# Nanobody mutations against a DUF982 protein

The target is a DUF982 domain-containing protein from Hyphomicrobiales.

Target sequence: MRPVSVLVGLGVPVDITSVLDAYQLLNDWPVHSRDISHSIALNACKGVLTGEIETETARGLFMAFAKKHDLLAPETIPVLRHRHGGGSLRAQ

Starting nanobody, numbered sequentially along the chain: EVQLVESGGGLVQAGGSLRLSCAASGFTFSFAASGWYRQAPGKQRVVVASIFLKDATYYSNSVKGRFTISRDNAKNTVYLQMNSLKPEDTAVYYCAKSDSVIADDNESDWQYWGQGTQVTVSS

The predicted pose of the binder on its target:
């Protein structure tokens, strides 16, 4: 699975690198915070582990859960400071 | 009922080492966050080290490189190895656990606390 970077507290990023990793986080998620996005992501991860759902589908649903719960670590793409423009991305 | 019991505190000379242990009973969450806090005389309780999902760790700047947090899920125990101890490390050390994999440095994010163990570092 392409990694998904999440924050686990105190600004500590952790890479979720497998559907099993995602399943374990979702399975330990606090009961009082389990909403529809949690149920959808958890069931998708179960489906991958049983061979019924594609990994990329579960990854997308896990990312939606993580985004809704403000878990996603900021993706940082280095911006080269030594040159202006020159095909560099304008971060928007 | 969840209970946390710290051990391993004591008096040690500067430059010495101690290993704190925190045994938990009542339940075990292998992915739940665990942490060590300390409270020096007259100061607020502050985070020292935490261990999270996939054994990701956090250390305060004052202990980074000297202290190591670890856990043994089979024994339901969290450890703090303290090396190169300094007099400013003198404090009551508390073990804490959270119900969540995403606990922050707010004390309200940590539901379970031990009674504390005294560490005294003499110069």

All structures and outcomes here are computed, with each effect judged by a prediction model's score for the interface and nothing measured in a lab.

## Trial 1: D104I

What happens when isoleucine replaces this CDR3 aspartate?

The mutation is predicted to impair binding. D104 only grazes target L10, yet the variant has no reliable pose, so a hydrophobic side chain seems a poor substitute for the acid. The starting design remains the parent, on which the next variant is built.

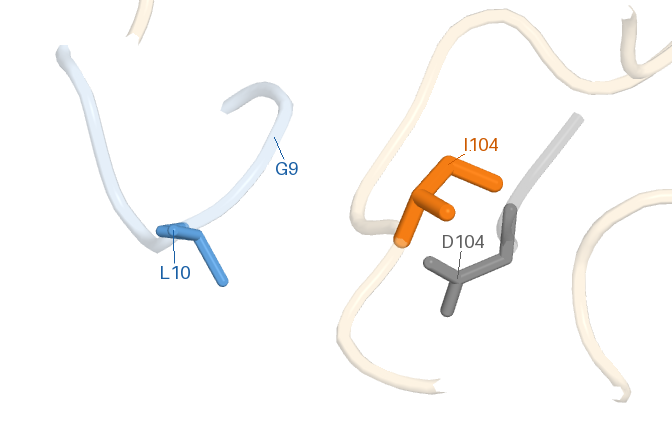
D104I beside target G9 and L10, with the old side chain gray, the new one orange and target residues blue. Dashes in these pictures mark polar contacts in a single prediction; the text goes by what most predictions agree on, which may be fewer bonds.

## Trial 2: I102G+D105R

How does CDR3 fare with one side chain removed and another's charge reversed?

This is a poorer predicted binder, and the parent stays. Binder I102 rests against target V8 and W29, and binder D105 against target L10, but the variant cannot be placed confidently. Lost hydrophobic packing or the reversed charge could be responsible.

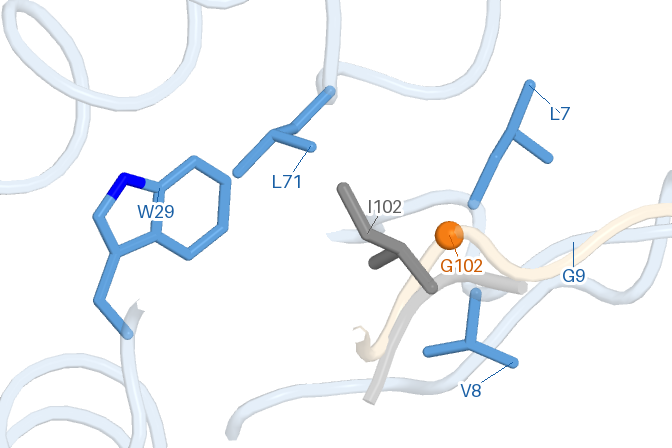
I102G, overlaid on the parent's pose, near target V8, G9 and W29.

## Trial 3: F52E+V101Y

What if CDR2 loses an aromatic ring while CDR3 gains one?

The pair is inferior by the score and is dropped. Binder F52 covers target V8, G9, L10 and V12, while binder V101 brushes target V8, L25 and D28. The variant's placement is uncertain, perhaps because glutamate suits that nonpolar patch badly or tyrosine is too bulky.

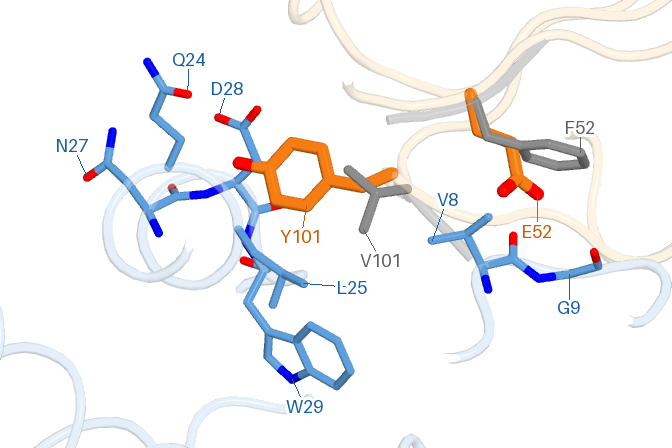
F52E+V101Y, overlaid on the parent's pose, near target V8, G9, L25, D28 and W29.

## Trial 4: A32G

Does removing a methyl group from CDR1 matter?

It is predicted to improve binding. A32 has no consistent target contact, whereas G32 lightly touches target D28. Glycine may let the backbone approach this helical residue more closely. A32G joins the parent.

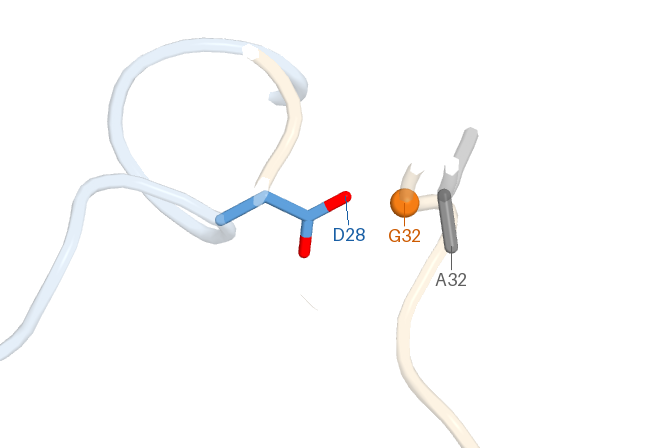
A32G near target D28, with the old binder overlaid on the new pose.

## Trial 5: D99T

What follows when this CDR3 acid becomes threonine?

The variant is a better predicted binder and becomes the parent. Both side chains merely skim target D28, but binder V101 gains a backbone-to-backbone hydrogen bond with D28, while binder F31 stops packing against it. Removing a negative charge near the target's acid may help the loop settle.

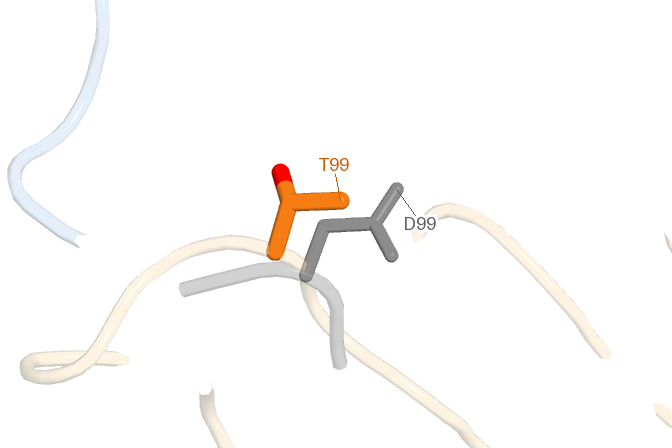
D99T, with no target residue close enough to be drawn.

## Trial 6: D104N

Can an amide stand in for the acid at 104?

The swap is inferior by the score and is not kept. Where D104 only brushes target L10, N104 hydrogen-bonds to its backbone, and binder A103 gains a backbone bond with target V8. However, binder V101 loses its backbone bonds to target G9 and D28, and binder I102 its packing with target P30. These losses appear to outweigh the gains.

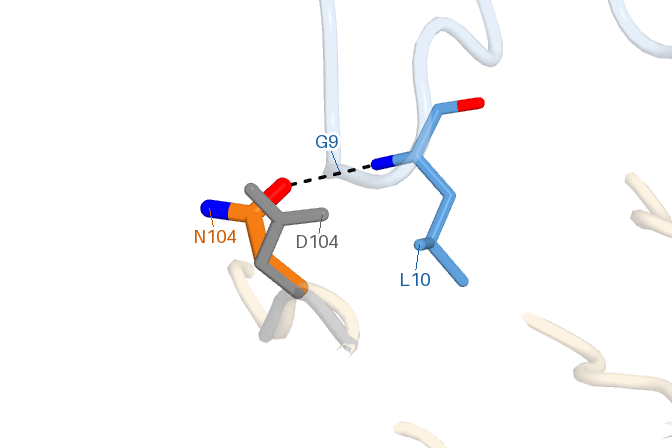
D104N near target G9 and L10, with the old binder overlaid on the new pose.

## Trial 7: K54Y+Y58V

How does CDR2 respond to tyrosine at 54 and valine at 58?

The pair is predicted to impair binding severely, so the parent stands. Binder K54 packs against target V14 and D21, forms a salt bridge with D21, and hydrogen-bonds to T17 and the D15 backbone. Binder Y58 leans on target L10. No dependable pose remains. Tyrosine cannot supply the salt bridge, though shrinking 58 may also contribute.

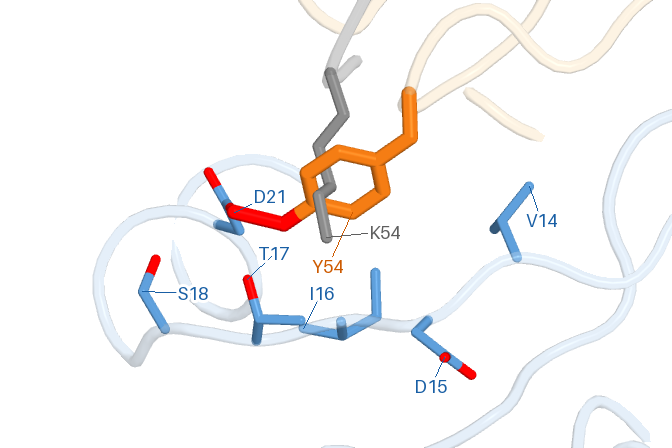
K54Y among target V14, D15, T17 and D21.

## Trial 8: T99L+V101G

What comes of enlarging 99 while reducing 101 to glycine?

The result is a far poorer predicted binder and is discarded. Binder T99 hardly meets target D28, but binder V101 packs against target D28 and W29 and makes backbone bonds with G9 and D28. The variant lacks a trustworthy pose. Glycine may loosen this anchor, although leucine's effect is not separated.

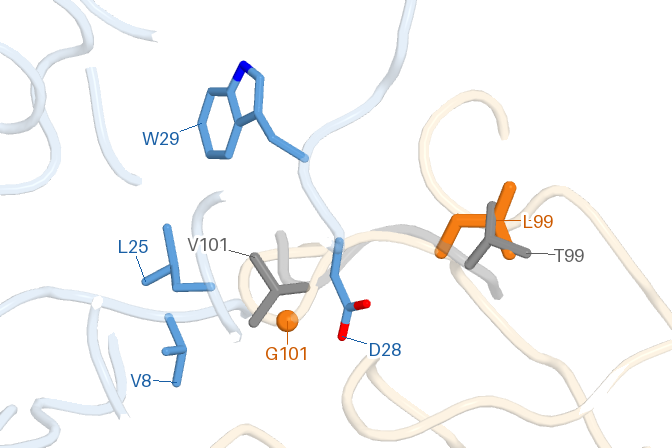
T99L+V101G near target V8, L25, D28 and W29.

## Trial 9: S100D

What does an added acid in CDR3 do?

It is far inferior by the score, and serine stays. S100 lightly touches target D28 and P30, while the variant has no convincing placement. Repulsion between the new aspartate and target D28 is a plausible cause.

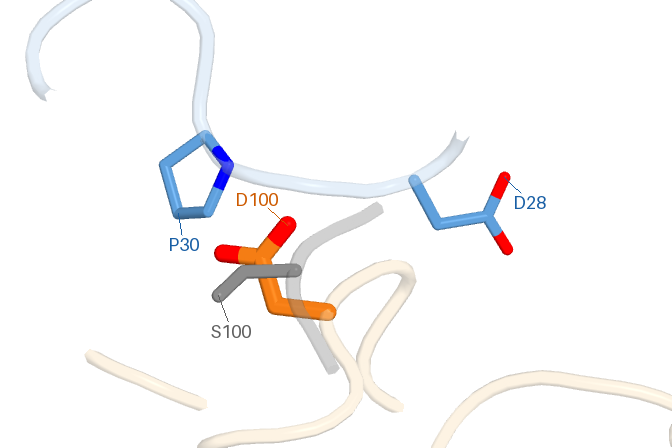
S100D beside target D28 and P30.

## Trial 10: D104T

How does threonine fare at 104?

It is predicted to impair binding greatly, so D104 is retained. The aspartate's faint contact with target L10 does not explain why the pose becomes unreliable. Isoleucine, asparagine and threonine all remove a negative charge, which suggests that the charge matters.

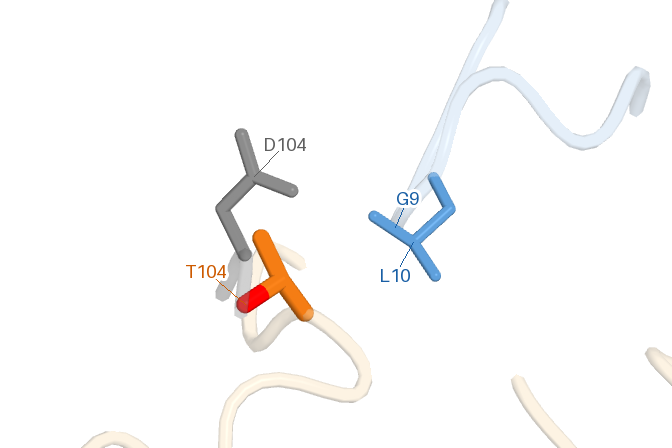
D104T beside target G9 and L10.

## Trial 11: F52V

Can a smaller hydrophobic residue serve at 52?

Valine gives a much poorer predicted binder and is set aside. F52 spans target V8, G9, L10 and V12, and without it the model finds no assured pose. This single mutation suggests that the patch needs the ring's broad surface.

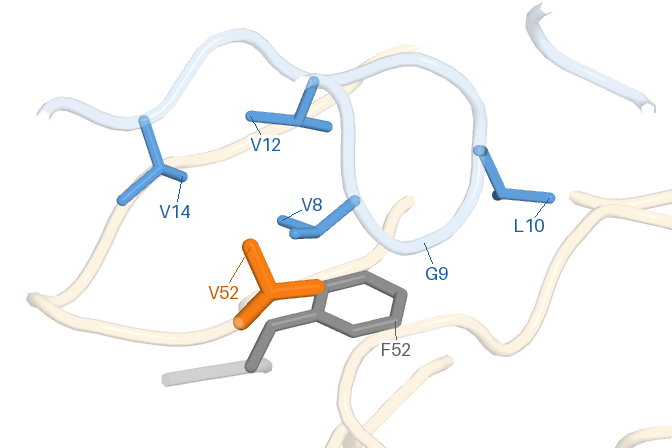
F52V against target V8, G9, L10, V12 and V14.

## Trial 12: F31K+T57S

What about lysine in CDR1 together with serine in CDR2?

The pair is superior by the score and enters the parent. Before and after, binder position 31 just grazes target D28, and 57 just grazes target V12. Lysine may complement the acid, but the contacts do not explain the gain, and neither mutation is tested alone.

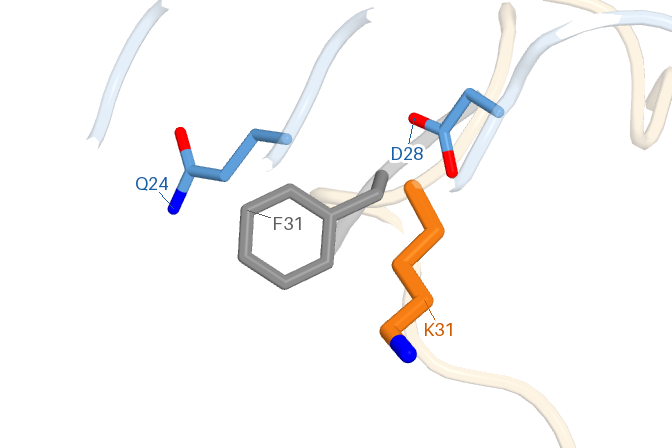
F31K near target Q24 and D28.

## Trial 13: F52L+Y58M

Can flexible nonpolar side chains replace both of these CDR2 rings?

They are predicted to impair binding sharply, and the parent is unchanged. Both rings meet target L10, with binder F52 also covering target V8, G9 and V12. The variant's pose is doubtful, consistent with a need for aromatic packing, though each mutation's share is unknown.

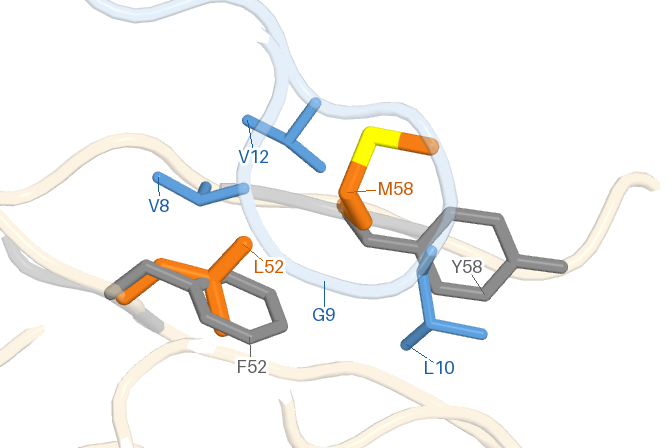
F52L+Y58M, overlaid on the parent's pose, near target V8, G9, L10 and V12.

## Trial 14: S57G+I102R

What is the effect of glycine at 57 with arginine at 102?

The variant is far inferior by the score and is dropped. Binder S57 scarcely reaches target V12, whereas binder I102 nestles against target V8, W29 and P30. No firm pose emerges. A long, charged side chain probably suits that nonpolar surface poorly, but glycine could also unsettle CDR2.

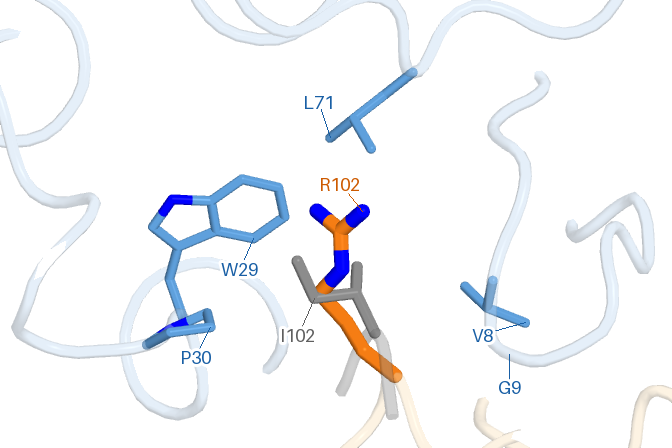
I102R near target V8, W29 and P30.

## Trial 15: Y58V+V101M

How does shortening 58 while lengthening 101 turn out?

It yields a far poorer predicted binder, and neither mutation is kept. Binder Y58 contacts target L10, while binder V101 fits against target V8, D28 and W29, with backbone bonds to G9 and D28. The variant cannot be positioned reliably, possibly through crowding by methionine, loss of the ring, or both.

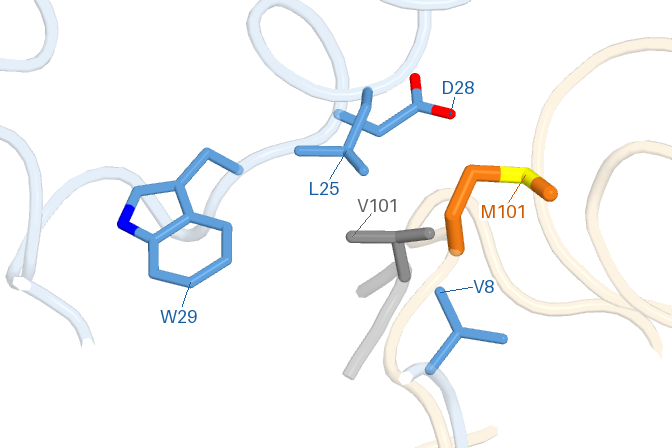
V101M among target V8, L25, D28 and W29.

## Trial 16: L53F

What does an aromatic ring do at CDR2 position 53?

It is predicted to impair binding, so leucine stays. F53 keeps leucine's contacts with target Q24 and L25 and adds I16, while binder A103 gains a backbone bond with target V8. Yet binder G32 and K54 lose hydrogen bonds to target D28 and T17, respectively, and binder V101 loses its packing with target V8. The larger ring may displace its neighbours.

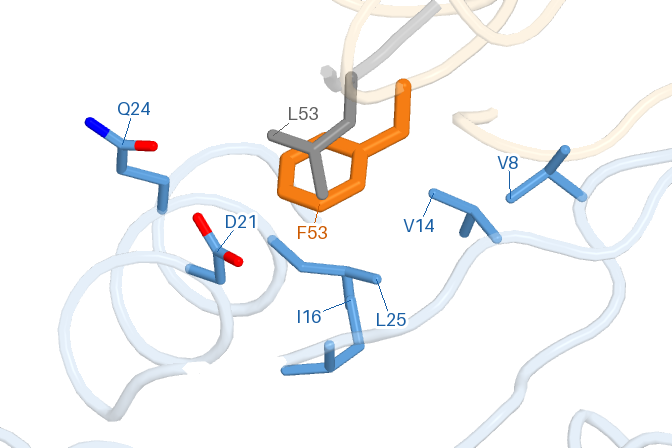
L53F near target I16, Q24 and L25.

## The resulting design

The best design overall carries F31K+A32G+T57S+D99T and is a far better predicted binder than the start. Its modelled interface is moderately confident.

Final sequence: EVQLVESGGGLVQAGGSLRLSCAASGFTFSKGASGWYRQAPGKQRVVVASIFLKDASYYSNSVKGRFTISRDNAKNTVYLQMNSLKPEDTAVYYCAKSTSVIADDNESDWQYWGQGTQVTVSS

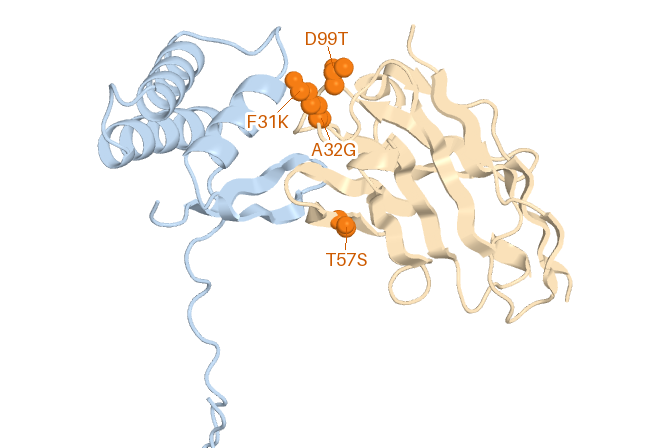
The final complex, with the target pale blue, the binder pale orange and side chains that differ from the start as orange spheres.

## What this target wants from a binder

In CDR2, the predictions favor aromatic F52 over the target's V8–V12 stretch, leucine at 53 against target Q24 and L25, and positive K54 paired with target D21. Binder Y58 and D105 pack against target L10, though neither is tested alone.

In CDR3, they favor compact V101, with its backbone bonded to target G9 and D28, and hydrophobic I102 against target V8, W29 and P30. Near target D28, they favor neutral residues at binder positions 99 and 100, and glycine at 32, whose backbone hydrogen-bonds to that acid.

The predictions argue against placing acids near target D28, shrinking binder F52, replacing binder D104, or adding contacts at the expense of existing backbone hydrogen bonds.